The starting design is an 89-residue helical minibinder that sits against the bacterial XisI protein, mainly through its fourth helix.

Target sequence: MDKRTKYRTLIKRILSDYAKLLSQAPYSKLDTEVISDEQSDNYMLIRVGWTEQGHARKPTLYVRIRNDKFWIEEDWTEDGIATDLLEAGVPNEDIVLAFHPPEMRQYTEFAVA

Starting design: MLSKEEVLRRLEEAAREYAKEDPVSARRFVEFARRRLRDIPEGDFRRFSEFLEALGPGVNPHHLFFLARDHFRLVERNMRKAEEAAGRR

Computed backbone of the complex, before any changes:
């Protein structure tokens, strides 16, 4: 199995596992949705609904695959998914914390691009 | 380089803003960060301190919260792996 297929399978599994976890929450006022598009390599987990803060519709997780790397655009999880990727065997150089400004990525142990 | 006290103060401020979204996760993060700062290796702390200085004092609190989460979780993972390599599990 090539690297890109392996990474696509991995991120879809991670999002599915998070969706199951969030769906079991005792305060399930929010719908949890997973959106995966292999054609564009965009992967999202989003919670949708109305809270005291307003209309929730921002991604909890948003990851792209570009040049055989994970680009983490949004990550509102408690522990962060970069660690999940590392535990699954993804090397640091294949992970970009894209929510950092590009000029600041050199200060992390992850890839700049 | 920022002191550990100043870093913790900034993280606590960010957590208070994040608590408006998720107070449980905010409390857990502060407890976690406090523990990690006590035993963080000097190099990992210096790297994070330099990052905070580069971002400046006006960084978005939610952005800071997530940056710190990822850094300290990585530190925790690396400390665990070093312990396993040095001894027994």
């Amino acid at each position: 199995m090539d690297k890109r297929t392996k990474y696509r399978t991995l991120i879809k599994r991670i999002l599915s596992d998070y969706a199951k976890l969030l769906s079991q929450a005792p305060y399930s006022k929010l719908d949890t949705e997973v959106i995966s598009d292999e054609q564009s390599d965009n992967y999202m987990l989003i919670r949708v609904g109305w809270t005291e803060q307003g209309h929730a519709r921002k991604p909890t997780l948003y990851v792209r695959i570009r040049n055989d790397k994970f680009w983490i655009e949004e990550d509102w999880t408690e522990d962060g998914i970069a660690t999940d990727l590392l535990e699954a065997g993804v090397p640091n150089e294949d992970i970009v914390l894209a929510f950092h400004p590009p000029e600041m990525r050199q200060y992390t142990e992850f890839a700049v691009a | 380089m920022l002191s550990k006290e100043e870093v913790l103060r900034r993280l606590e401020e960010a957590a208070r803003e994040y608590a408006k979204e998720d107070p449980v996760s905010a409390r857990r993060f502060v407890e976690f960060a406090r523990r990690r700062l006590r035993d963080i290796p000097e190099g990992d702390f210096r790297r994070f301190s330099e990052f905070l200085e580069a971002l400046g004092p006006g960084v978005n609190p939610h952005h800071l919260f997530f940056l710190a989460r990822d850094h300290f979780r990585l530190v925790e993972r690396n400390m665990r792996k070093a312990e396993e390599a040095a001894g027994r599990r």

Along binder helix 4, R69, R73, R77 and R80 form salt bridges with target D75, D79 and E87. Binder Y18, H62 and F66 gather around target W76, while helix 3 lies against target M104 and Y107. All structures and outcomes described here come from computation, not measurement. Below, target residues are always labelled as such, and all others belong to the binder. Each trial modifies the current lead, initially the starting design, and is compared with it.

Trial 1. What happens with D44K in helix 3 and H63Y in helix 4?

Result: The variant ranks worse, and cannot be placed reliably on the target. D44K removes a negative charge near target E109, but H63 had hydrogen-bonded to the backbone of target F99 and touched target P101. The larger tyrosine may fit poorly there, though either mutation could be responsible.

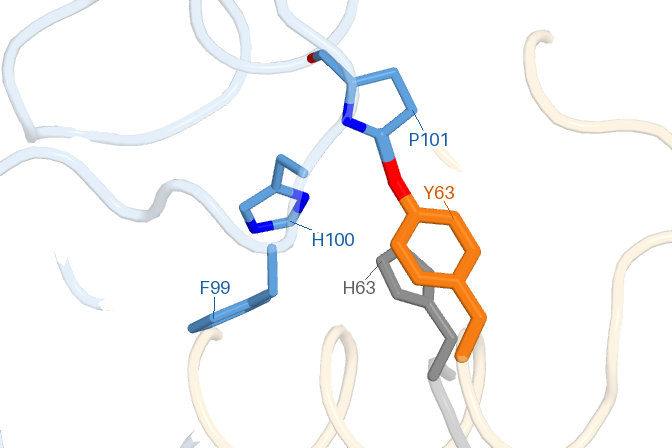
H63Y beside target F99, H100 and P101, with the old side chain gray, the new one orange and target residues blue. These views use one predicted model apiece and draw its polar contacts as dashes; the description keeps to bonds found in a majority of the models.

Trial 2. How does N78T, in helix 4, fare?

Result: Predicted binding is reduced, with no dependable pose. N78 had no consistent target contact, so the contacts do not explain this. Threonine's beta-branched side chain may suit the helix poorly.

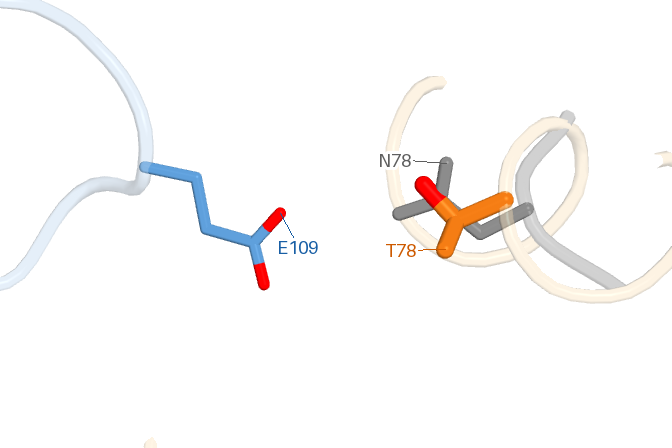
N78T, overlaid on the earlier pose, near target E109.

Trial 3. What follows from combining R28I, R47N and R80H?

Result: This design is expected to be a weaker binder. The arginines, in helices 2, 3 and 4, formed salt bridges with target E78, E109 and E87 respectively. The variant's placement is uncertain, plausibly because it offers less positive charge to an acidic surface.

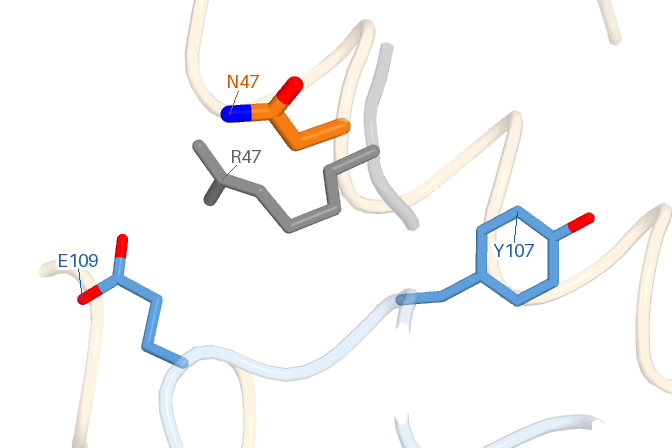
R47N, overlaid on the earlier pose, with target Y107 and E109.

Trial 4. What do L67V, D70N and L74M do in helix 4?

Result: Together they are predicted to be deleterious. L67, D70 and L74 rested against target H100, L97 and E109 respectively, and no clear binding mode remains. Asparagine removes a like charge near target D75, but any benefit may be outweighed by altered packing.

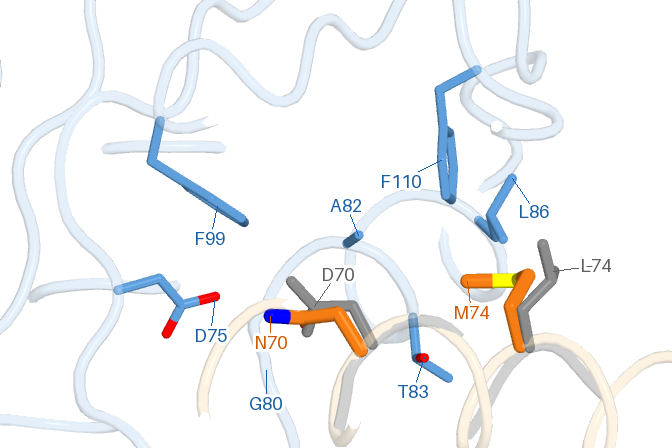
L74M and D70N, overlaid on the earlier pose, near target D75, L86, F99 and F110.

Trial 5. How does the design respond to Y18A, S25N and A54Q, in helices 1, 2 and 3?

Result: It ranks worse, and its docking is unresolved. Y18 lay against target W76, S25 grazed target E78, and A54 met target Y107. Losing a ring at position 18 or crowding position 54 could each be costly.

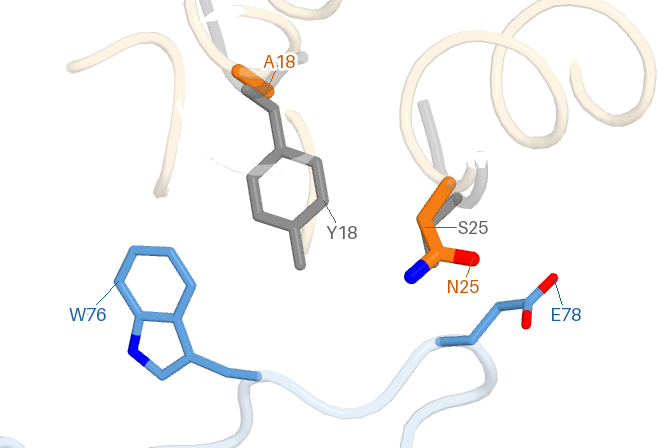
Y18A and S25N, overlaid on the earlier pose, with target W76 and E78.

Trial 6. What about K20L in helix 1, with L67F and D70E?

Result: Predicted binding is reduced, and no reliable complex emerges. K20 only brushed target Q53. The other two mutations add bulk where the binder met target H100 and L97, and glutamate keeps the negative charge that lay near target D75, so crowding is one possible cause.

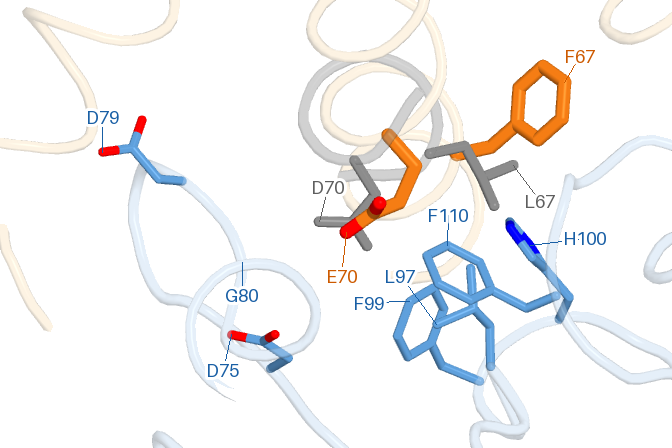
D70E and L67F near target D75, L97, F99 and H100.

Trial 7. What is the effect of R69G alone?

Result: The mutation is predicted to be deleterious, leaving the pose uncertain. R69 formed a salt bridge with target D75, hydrogen-bonded to the backbone of target D75 and T77, and lay along target E78 to G80. Glycine has no side chain for these jobs and probably also loosens helix 4.

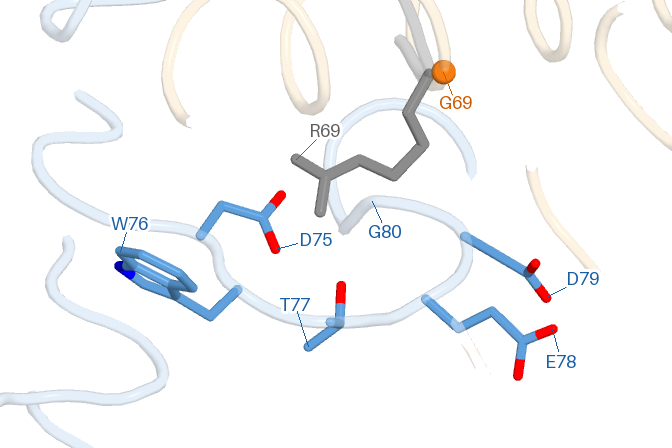
R69G, overlaid on the earlier pose, beside target D75 through G80.

Trial 8. How do Y18V and L74N perform together?

Result: The pair ranks worse, with no settled placement. Valine shortens a side chain that reached target W76, and asparagine replaces the nonpolar contact with target E109 by a polar group. Their effects cannot be separated here.

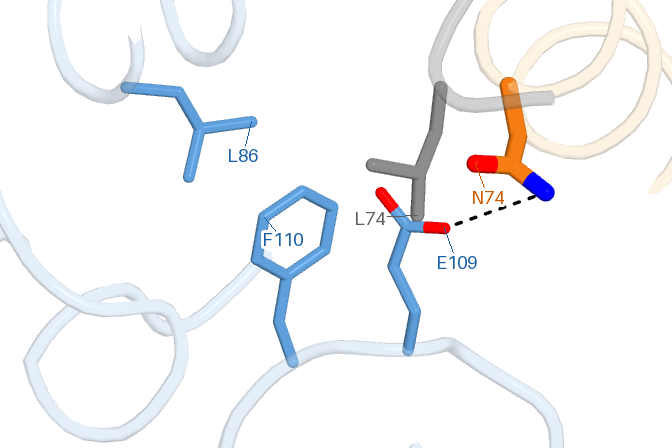
L74N with target L86, E109 and F110.

Trial 9. What does N78R do?

Result: Predicted binding is greatly improved, and this variant becomes the current lead. Where asparagine had no lasting contact, arginine forms a salt bridge with target E109. Its reach and positive charge, both absent from the threonine tried earlier, probably account for the gain.

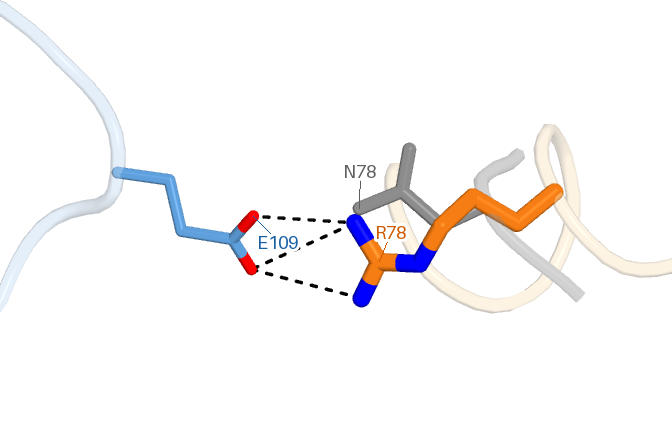
N78R with target E109.

Trial 10. With R78 in place, what comes of D70P and L74I?

Result: The variant ranks far worse and lacks a trustworthy pose. D70 had touched target L97, and L74 target E109 and F110. Proline probably distorts helix 4, although isoleucine's different shape may contribute.

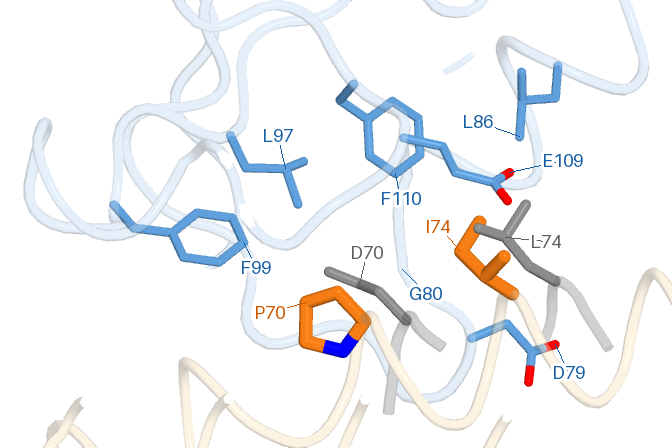
D70P and L74I near target L97, F99, E109 and F110.

Trial 11. How do S25L in helix 2 and F51I in helix 3 fare?

Result: This design is expected to be a much stronger binder, and both mutations are carried forward. L25 packs against target E78, where serine had no steady contact, and I51 retains the contact with target Y107. Elsewhere, H63 gains a hydrogen bond to target H100, while R47 loses its salt bridge to target E109. A closer overall fit is plausible, but neither mutation can be credited alone.

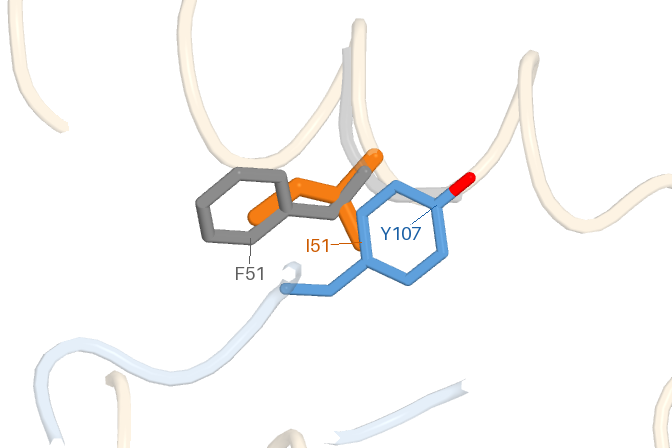
F51I with target Y107.

Trial 12. What happens when R28Y is introduced?

Result: Predicted binding is sharply reduced. The salt bridge to target E78 gives way to a glancing tyrosine contact. D70 and R73 gain hydrogen bonds, but Y18, L25 and A54 lose their packing, suggesting that the large ring shifts how the binder sits.

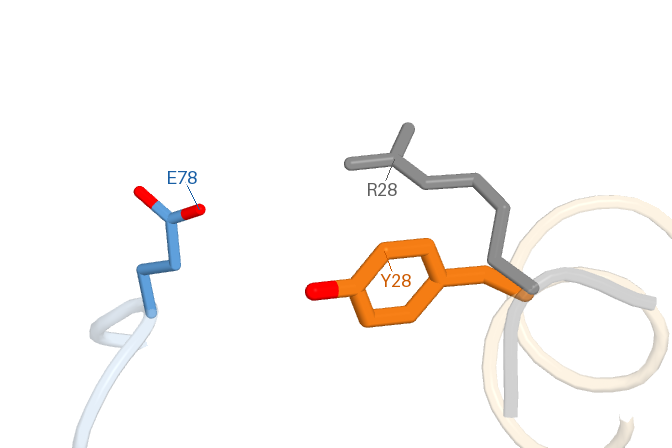
R28Y beside target E78, with the old binder overlaid on the new pose.

Trial 13. What is the combined effect of Y18V, R28H and L55I?

Result: The variant ranks better and becomes the current lead. H28 both hydrogen-bonds to and packs against target E78, so a salt bridge seems dispensable there. V18 only skims target W76, but E21 and D22 now meet that ring, and E21 pairs with target K58. In helix 3, I55 keeps target Y107 and releases target M104. The new contacts may outweigh those lost, though no single mutation is isolated.

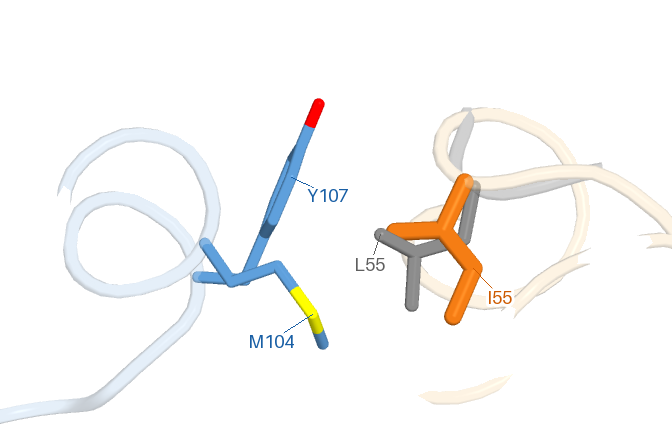
L55I with target M104 and Y107.

Trial 14. How does helix 4 respond to H63G, D70L and R73N?

Result: The set is predicted to be strongly deleterious, and the binder's position becomes unclear. H63 had contacted target H100, P101 and M104, D70 touched target L97, and R73 formed a salt bridge with target D79. Lost packing, lost charge pairing and glycine's flexibility could all contribute.

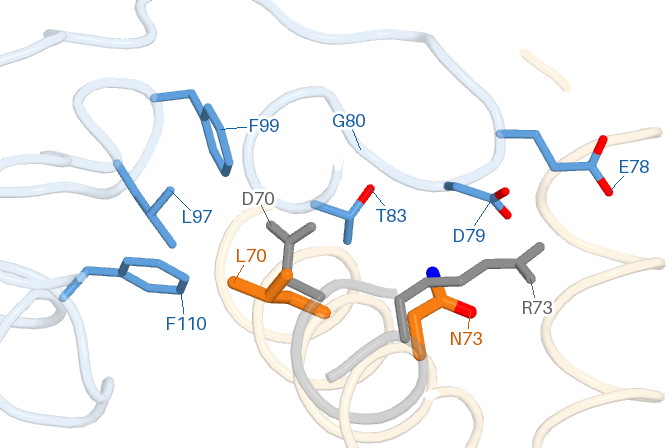
D70L and R73N near target E78, D79, L97 and F99.

Trial 15. What follows from L25A with L67F?

Result: A weaker binder is expected. Alanine gives up leucine's contacts with target W76 and E78. F67 reaches target M104 and T108 as well as target Y107, but H63, R69 and R73 each lose an interaction. The ring's extra packing apparently fails to offset these losses.

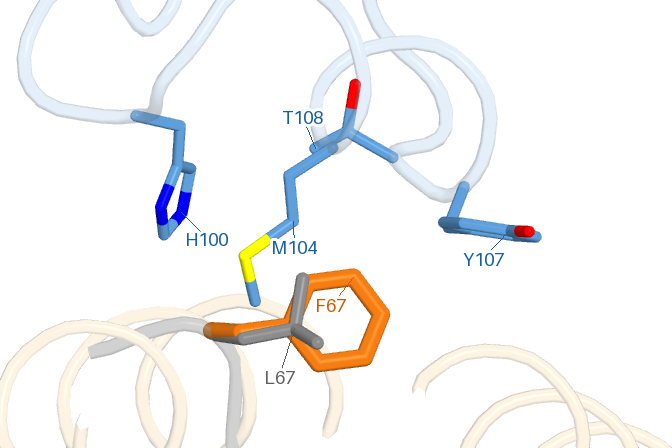
L67F with target H100, M104, Y107 and T108.

Trial 16. What do H63L and R73H do together?

Result: Predicted binding is essentially unchanged, so the current lead stays. L63 loses the hydrogen bond to target H100 but preserves the packing. H73 loses the salt bridge to target D79, yet still touches it and bonds to the backbone of target E78. The retained contacts may matter more than those lost.

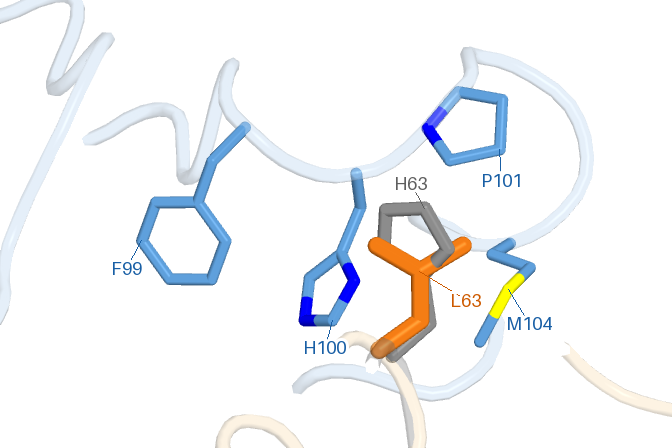
H63L with target F99, H100, P101 and M104.

Trial 17. How do E21W in helix 1, A54P and L74N fare?

Result: They rank far worse. W21 still meets target W76 but cannot form the salt bridge to target K58. P54 hardly reaches target Y107, and I55 loses it too, consistent with proline disturbing helix 3. N74 keeps leucine's contact with target E109 but not with target F110.

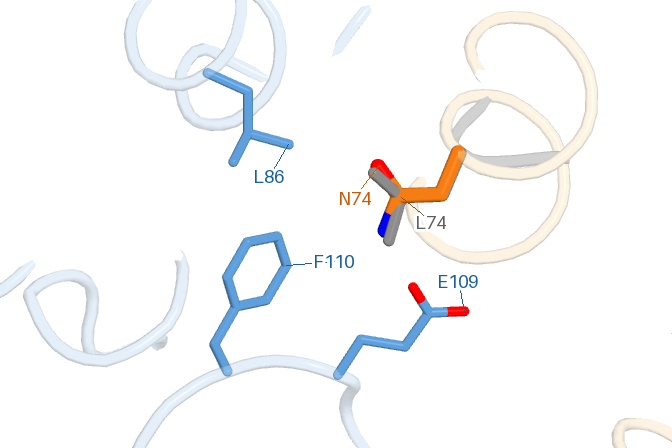
L74N beside target L86, E109 and F110.

Trial 18. What is the effect of I55L with H63D?

Result: The pair is predicted to be roughly neutral and is not kept. L55 regains target M104 alongside target Y107, while D63 loses target H100 but still touches target P101 and M104. Both effects may be small, or they may cancel.

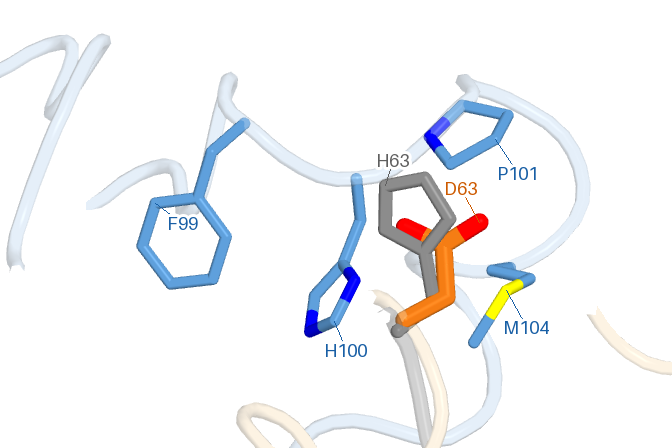
H63D with target F99, H100, P101 and M104.

Trial 19. What happens with F66Y and D70W in helix 4?

Result: Predicted binding is greatly reduced. F66 packed against target W76 and F99, whereas Y66 merely grazes target H100. W70 spreads beyond target L97 to target G80, A82, T83 and F110, but E21 and D22 leave target W76 and the salt bridge to target K58 disappears. The added bulk or hydroxyl may push the binder away from that side of the site.

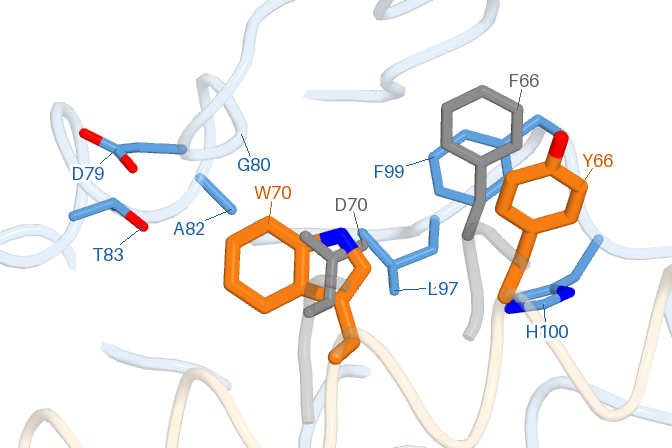
D70W and F66Y near target G80, T83, L97, F99 and H100.

The best design overall comes from trial 13. It carries Y18V, S25L, R28H, F51I, L55I and N78R, ranks far better than the start, and has a confidently predicted interface.

Final design: MLSKEEVLRRLEEAAREVAKEDPVLARHFVEFARRRLRDIPEGDFRRFSEILEAIGPGVNPHHLFFLARDHFRLVERRMRKAEEAAGRR

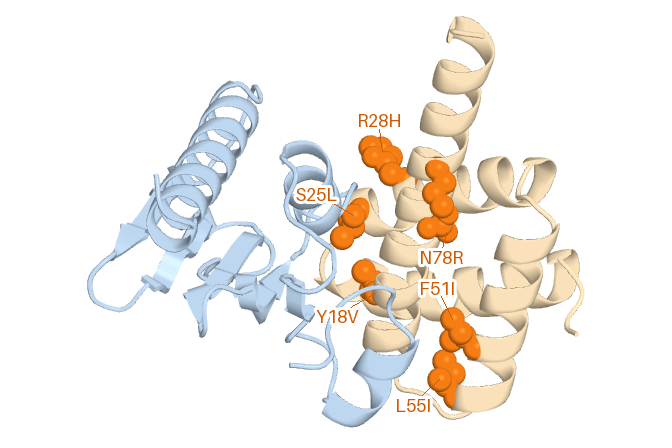
The final complex, with the target pale blue, the binder pale orange and side chains that differ from the start as orange spheres.

Against this target, the predictions favor long, positive side chains along helix 4, facing the acidic surface. Single mutations support R69 at target D75 and its adjoining loop, and R78 at target E109. R77 and R80 pair with target E87, and R73 with target D79, although histidine at 73 is tolerated alongside H63L.

They also favor close packing around the target's aromatic residues: E21, D22, L25, H62 and F66 around target W76, compact nonpolar side chains at 51, 54, 55 and 67 against target Y107, and leucine at 74 against target F110. Position 28 suits histidine or arginine, engaging target E78. Position 63 accepts histidine, leucine or aspartate in the combinations tried.

The predictions argue against tyrosine at 28, glycine at 69 and threonine at 78. Combined mutations give less direct warnings against prolines in interface helices, removing several arginines at once, and replacing L74 or D70. Although D70 sits near a like charge, every variant that replaces it ranks worse, even one that gives this position a much broader contact.